The surface that this nanobody covered on its target, a bacterial DUF1273 family protein, lay mostly near the C-terminus, where a helix and neighbouring strands presented hydrophobic side chains bordered by lysines and a short loop. All structures and outcomes described here were computed, and none was measured.

Target sequence: MNKKVFISGSISIKRLPKEALKSIDKIISKKFEILVGDARGVDSLVQRYCASRGYYNVKVYSIYDIPRNKISDKFRFEKVEVTESVRRKRESERQQAKDQAMTRDCDYCLVIWNGKSKGSYANILRAKELKKGLKVVINN

Starting nanobody: DVQLVESGGGLVQPGGSLRLSCAASESIPPGQPMAWYRQGPGEQRELVAVIISPELAVYADSVKGRFTISRDNAKNMVYLLMSNLRPEDTAVYYCNRLNKTPWGQGTQVTVSS

This is the structural model for those sequences.
């Protein structure tokens, strides 16, 4: 069975820490599928890193028909459908639907967190609640 | 409003140990993550450690292997055991419900010979 890893993190992070890169390299060596969002920050950095390694077993999730950021045409795309009630919510709340889908779909979660962002914290809690494998890397 | 009071700081030599305590004014839900932050002179407050669940604690790279966060829910206490202290660990240490206001007064840790 090919395992799936949801990689997420803070939008304010501008470079991936070495511990995160080591974890991604291990995921690549095992040929696991990477699930990642379409945001700036960690989402884009992970996508760029994978592309730089020639690794395209990557699926980009978005709540939009055209993802905000999809770095390579070779990455797969998954649109997350949202209900009308969710569409009316604030952007941060609407984006949770994407994170919920990736958490459900994955076997493992890797969260790269600045210790402050609420989205990354929510992903940590969600992974714990759903009993997913979880690794957290702090990048202050 | 939960009040958090930090204590246990002091002056210690490099290589020494301290145990910081955080007393909560009322019961904190067991599922509520609790964290220690620190702020050095002229620096921004940074996350040091967070206990997310009894089985999961996460640490900043600078303190991994030296610091241990724990909690005692029956006593409404959170602890930070600091060992092999270095001068760069000098800071005011704060306990918090994960970057939520209000912040406590903190407890000063000074590592100097």

Residues are numbered sequentially along each chain, without an antibody numbering scheme. At the start, the binder's Pro33 (CDR1) rested on target Tyr121, and Leu98 (CDR3) on Trp113 and Tyr121. In CDR2, Ile52 met target Ile124, Leu56 met Leu134, and Val58 met Val136 and Ile138. From the framework, Leu47 lay against target Gly115 and Ile138, while Lys64 formed a salt bridge with target Glu19. Each variant was compared with the parent sequence, the best design up to that point.

## Variant 1: V50S

V50S gave a large predicted loss. Val50 in CDR2 had only grazed target Trp113, yet with serine the model could not place the binder reliably. The valine may have supported the binding face in a way that a small polar residue could not.

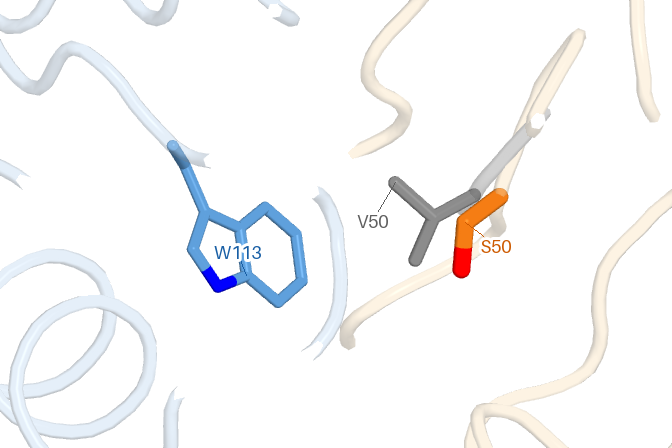
V50S beside target Trp113, with the old side chain gray, the new one orange and target residues blue. These views use one predicted model apiece and draw its polar contacts as dashes; the text follows the consensus of the predictions, so the two can differ.

## Variant 2: S53V/Y59H

S53V/Y59H came out behind in the prediction. These CDR2 positions had only brushed target Lys128 and Ile138, respectively. The variant had no dependable binding mode, and such marginal contacts did not explain why.

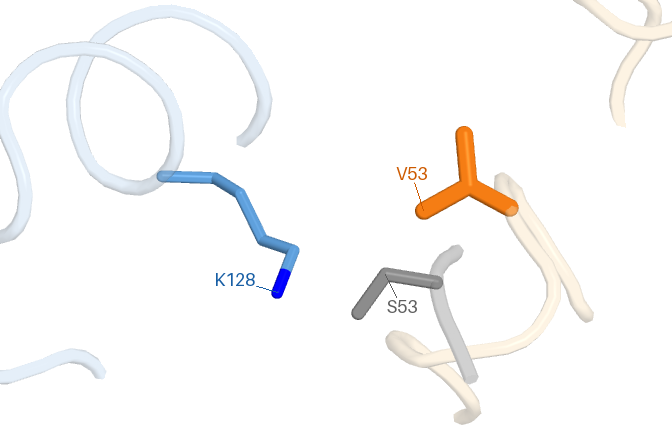
S53V with target Lys128.

## Variant 3: V58Y

V58Y was predicted to impair binding. Val58 had sat against the target's strand residues Val136 and Ile138, whereas the tyrosine variant could not be positioned with confidence. A long, rigid ring probably fitted poorly among these branched side chains.

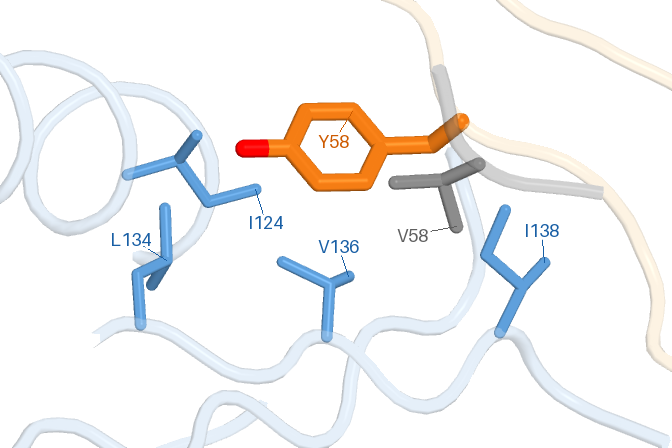
V58Y with target Ile124, Leu134, Val136 and Ile138.

## Variant 4: I52M/S53G/V58H

I52M/S53G/V58H scored far below the parent sequence, and its placement was uncertain. It replaced the CDR2 residues touching target Ile124, Val136 and Ile138 while adding a flexible glycine, so no single mutation could be blamed.

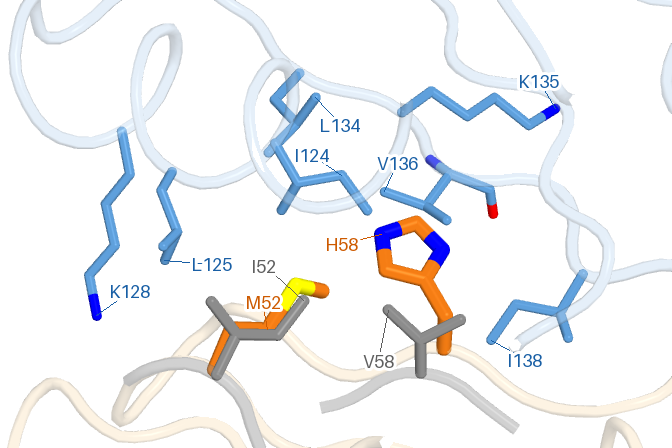
I52M and V58H near target Ile124, Val136 and Ile138.

## Variant 5: G31S

G31S left the prediction essentially unchanged. Neither glycine nor serine at this CDR1 position made a lasting contact with the target, and the parent sequence was retained.

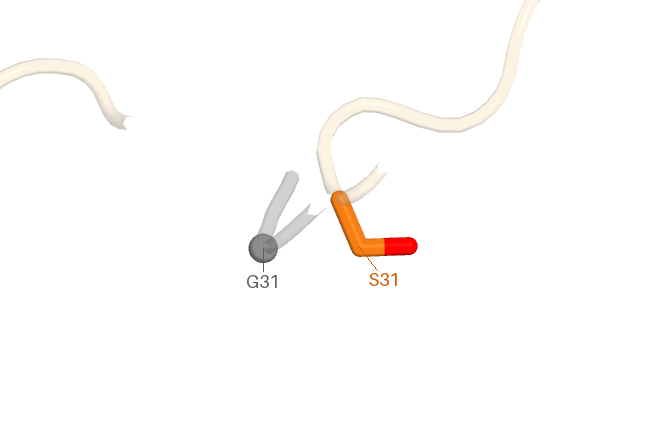
G31S, with no target residue close enough to be drawn.

## Variant 6: P33L

P33L came out about level with the parent sequence. Leucine kept the proline's contact with target Tyr121 and also reached Leu125 on the same helix. That extra hydrophobic contact brought no evident benefit, and the mutation was not kept.

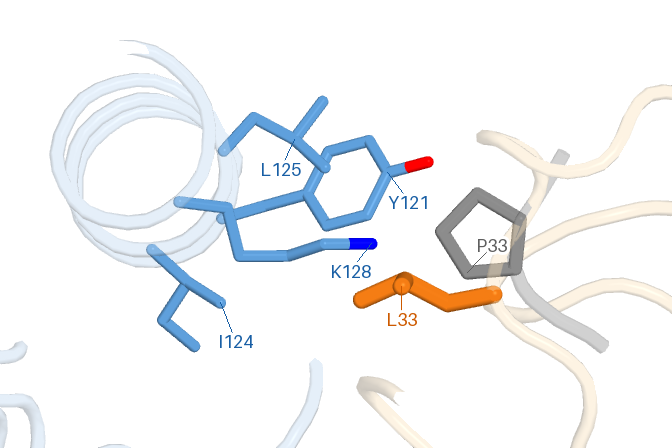
P33L with target Tyr121, Ile124, Leu125 and Lys128.

## Variant 7: L56W

L56W was expected to hurt badly. Leu56 had leaned on target Leu134, but with tryptophan no reliable complex emerged. The double ring may have been too large for this spot.

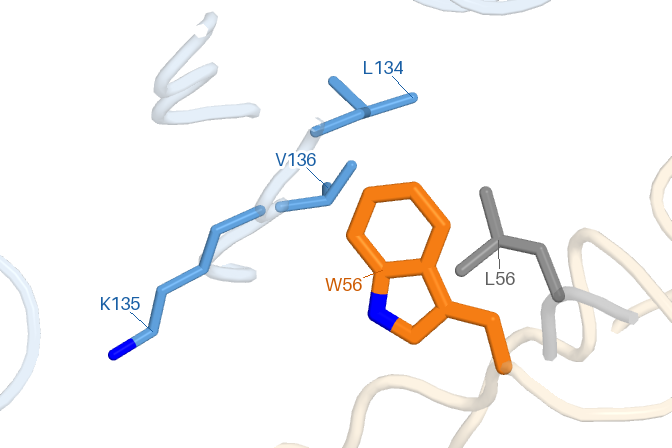
L56W with target Leu134, Lys135 and Val136.

## Variant 8: Y59I

Y59I produced a predicted loss and left the binder's orientation in doubt. Tyr59 had hardly reached target Ile138, so contacts offered little explanation. Since both variants that replaced it fell behind, the tyrosine may have helped to shape the nanobody itself.

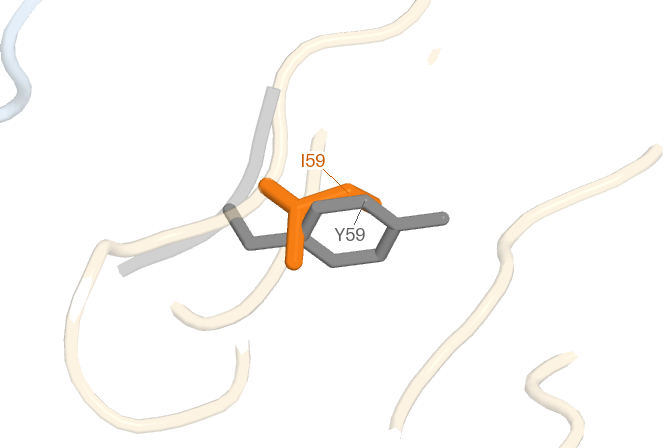
Y59I, with no target residue near enough to be shown.

## Variant 9: P33Y/I52R/N99W

P33Y/I52R/N99W came out far behind in the prediction, without a trustworthy docking. It put a large ring where the binder met target Tyr121, a charge where it met Ile124, and another ring at a CDR3 position that had skimmed Lys116. Crowding or a buried charge could have been responsible, but the mutations were not separated.

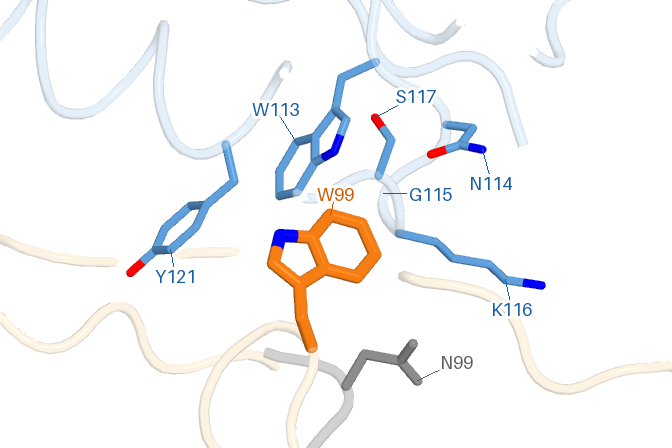
N99W, laid onto the earlier design's pose, with target Trp113, Lys116 and Tyr121.

## Variant 10: S53K/L56F/V58L

S53K/L56F/V58L was predicted to improve binding and became the parent sequence. Phe56 kept the contact with target Leu134 and added Ile124 and Lys128, while Leu58 held Val136 and exchanged Ile138 for Ile124. Both residues thus spanned helix and strand, which plausibly covered the hydrophobic surface between them more fully. Lys53 made no persistent contact.

Elsewhere, binder Ile52 shifted from target Ile124 to Tyr121, Glu46 gained a contact with Asn140, and Leu98 lost Trp113. The gain belonged to the three mutations as a set.

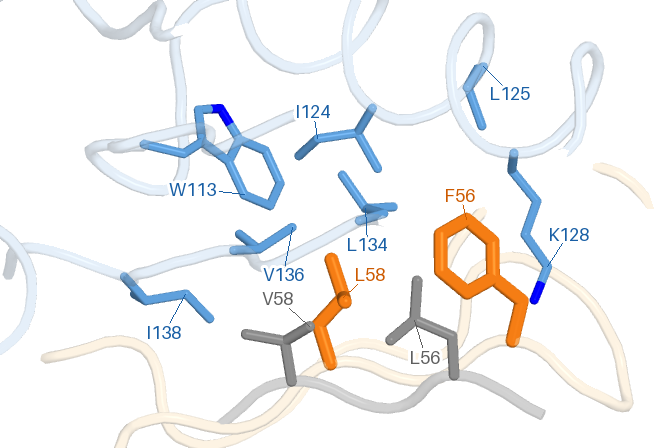
L56F and V58L with target Ile124, Lys128, Leu134 and Val136.

## Variant 11: L58V

The reversion L58V scored below the new parent sequence. Valine returned to target Val136 and Ile138 and gave up Ile124. Contacts gained by binder Pro33, Leu98 and Asn99 did not compensate. This isolated a contribution from Leu58, probably because its extra length reached the helix, and the leucine stayed.

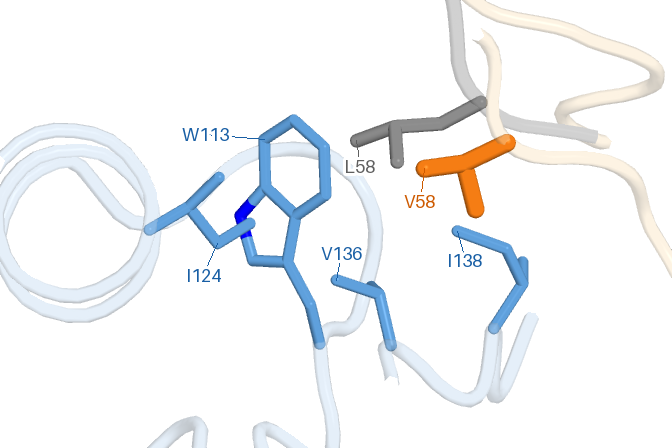
L58V with target Trp113, Ile124, Val136 and Ile138.

## Variant 12: K100G/T101R

K100G/T101R brought a large predicted gain and was carried forward. Neither CDR3 position engaged the target consistently, before or after. However, binder Asn99 now hydrogen-bonded to the backbone of target Lys116, Leu98 regained Trp113, and Leu47 picked up Gly115. The effect therefore seemed indirect, perhaps a resettling of the loop, and could not be assigned to either mutation alone.

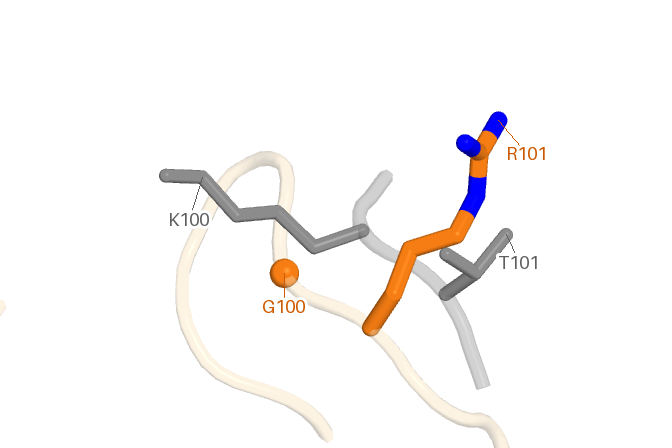
K100G and T101R, with no target residue within drawing range.

## Variant 13: V50Y/F56P/L58F

V50Y/F56P/L58F fell far behind in the prediction, and the model found no convincing arrangement. Proline removed the ring that had touched target Ile124, Lys128 and Leu134, while aromatics replaced the aliphatic residues near Trp113 and Val136. Any of these could have spoiled the fit.

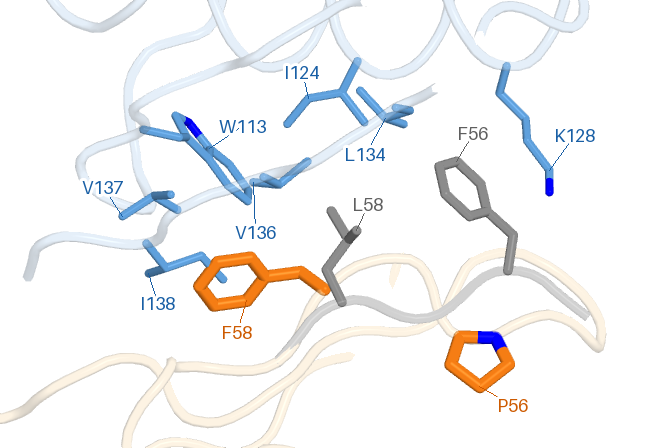
F56P and L58F, laid onto the earlier design's pose, with target Ile124, Lys128, Leu134 and Val136.

## Variant 14: N99F

N99F was expected to help, and it joined the parent sequence. The asparagine's hydrogen bond to the target's Lys116 backbone gave way to a ring lying against Trp113, Lys116, Lys118 and Tyr121. Two aromatics and the hydrocarbon stems of two lysines plausibly suited phenylalanine better than a small amide. A like-charge approach between binder Asp61 and target Glu19 also disappeared.

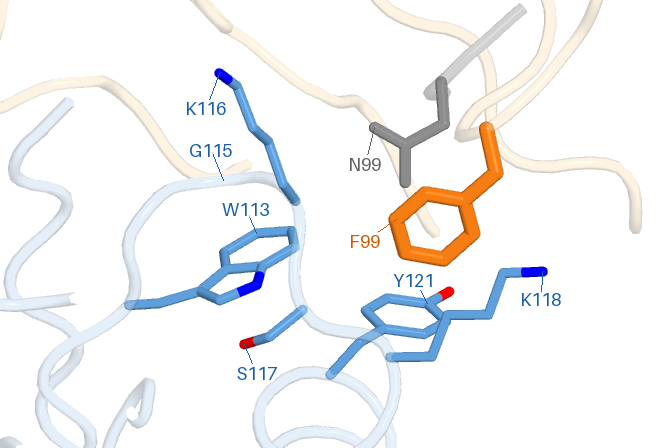
N99F with target Trp113, Lys116, Lys118 and Tyr121.

## Variant 15: F56Y/L98F/F99M

F56Y/L98F/F99M led to a large predicted loss. Tyr56 retained only target Lys128, losing Ile124 and Leu134, and Met99 retained only Lys118. Phe98 touched Trp113 as well as Tyr121, but this apparently could not offset the thinner contact in both loops. The share of each mutation remained unknown.

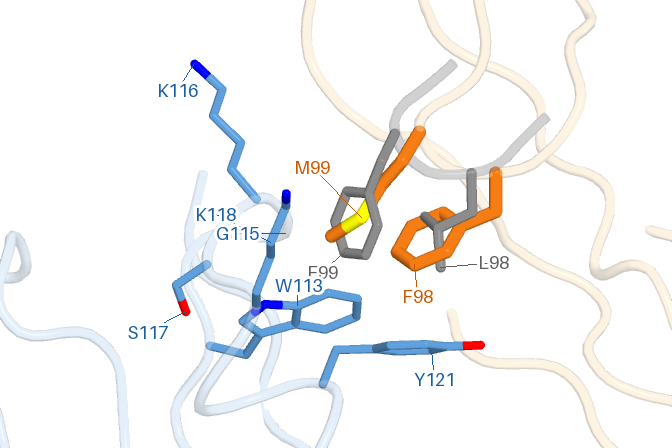
L98F and F99M with target Trp113, Lys116, Lys118 and Tyr121.

## Variant 16: F56E

F56E was predicted to weaken binding. Glutamate stayed against target Lys128 and formed a salt bridge with it, but abandoned Ile124 and Leu134. A probably solvent-exposed ion pair seemed a poor exchange for that hydrophobic contact.

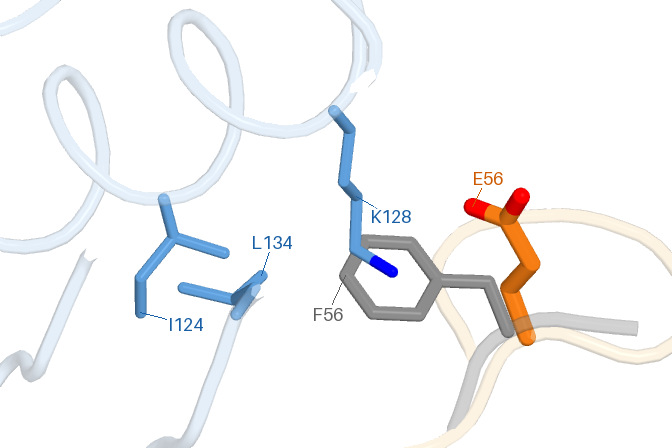
F56E with target Ile124, Lys128 and Leu134.

## The final design

The best design was variant 14, carrying S53K/L56F/V58L/N99F/K100G/T101R. It came out far ahead of the start in the prediction, with a confidently modelled interface.

Final nanobody: DVQLVESGGGLVQPGGSLRLSCAASESIPPGQPMAWYRQGPGEQRELVAVIIKPEFALYADSVKGRFTISRDNAKNMVYLLMSNLRPEDTAVYYCNRLFGRPWGQGTQVTVSS

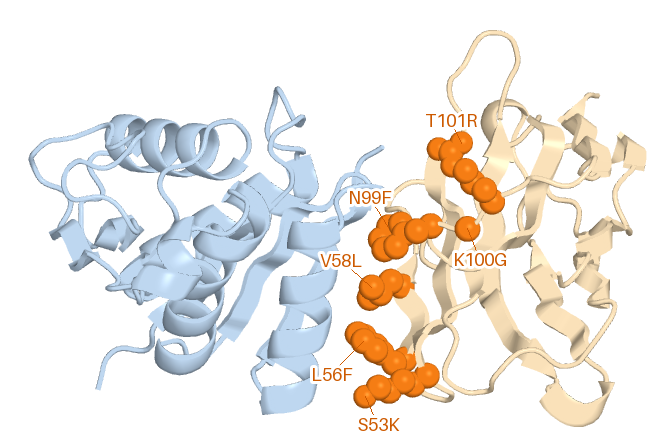
The whole final complex, with the target pale blue, the binder pale orange and side chains that differ from the start as orange spheres.

## What this target wants

The predictions favored hydrophobic side chains of the right size at two patches. On target Ile124, Lys128, Leu134 and Val136, they preferred phenylalanine at binder position 56 and leucine at 58, both bridging helix and strand. Around target Trp113, Lys116, Lys118 and Tyr121, they preferred phenylalanine at 99, with Leu98 and Ile52 also touching Tyr121. Gly100 and Arg101 were favored as a pair, despite making no steady contact themselves.

The framework completed the modelled interface. Binder Leu47 lay on target Trp113, Gly115 and Ile138, and Glu46 on Asn140, while Leu47, Asp61 and Lys64 made hydrogen bonds along the target's last strand and C-terminus. None of these positions was varied.

The predictions argued against tryptophan or glutamate at 56, tyrosine or a return to valine at 58, serine at 50 and isoleucine at 59. Val50 and Tyr59 appeared worth keeping even though they scarcely touched the target, whereas the single mutations in CDR1 made little difference.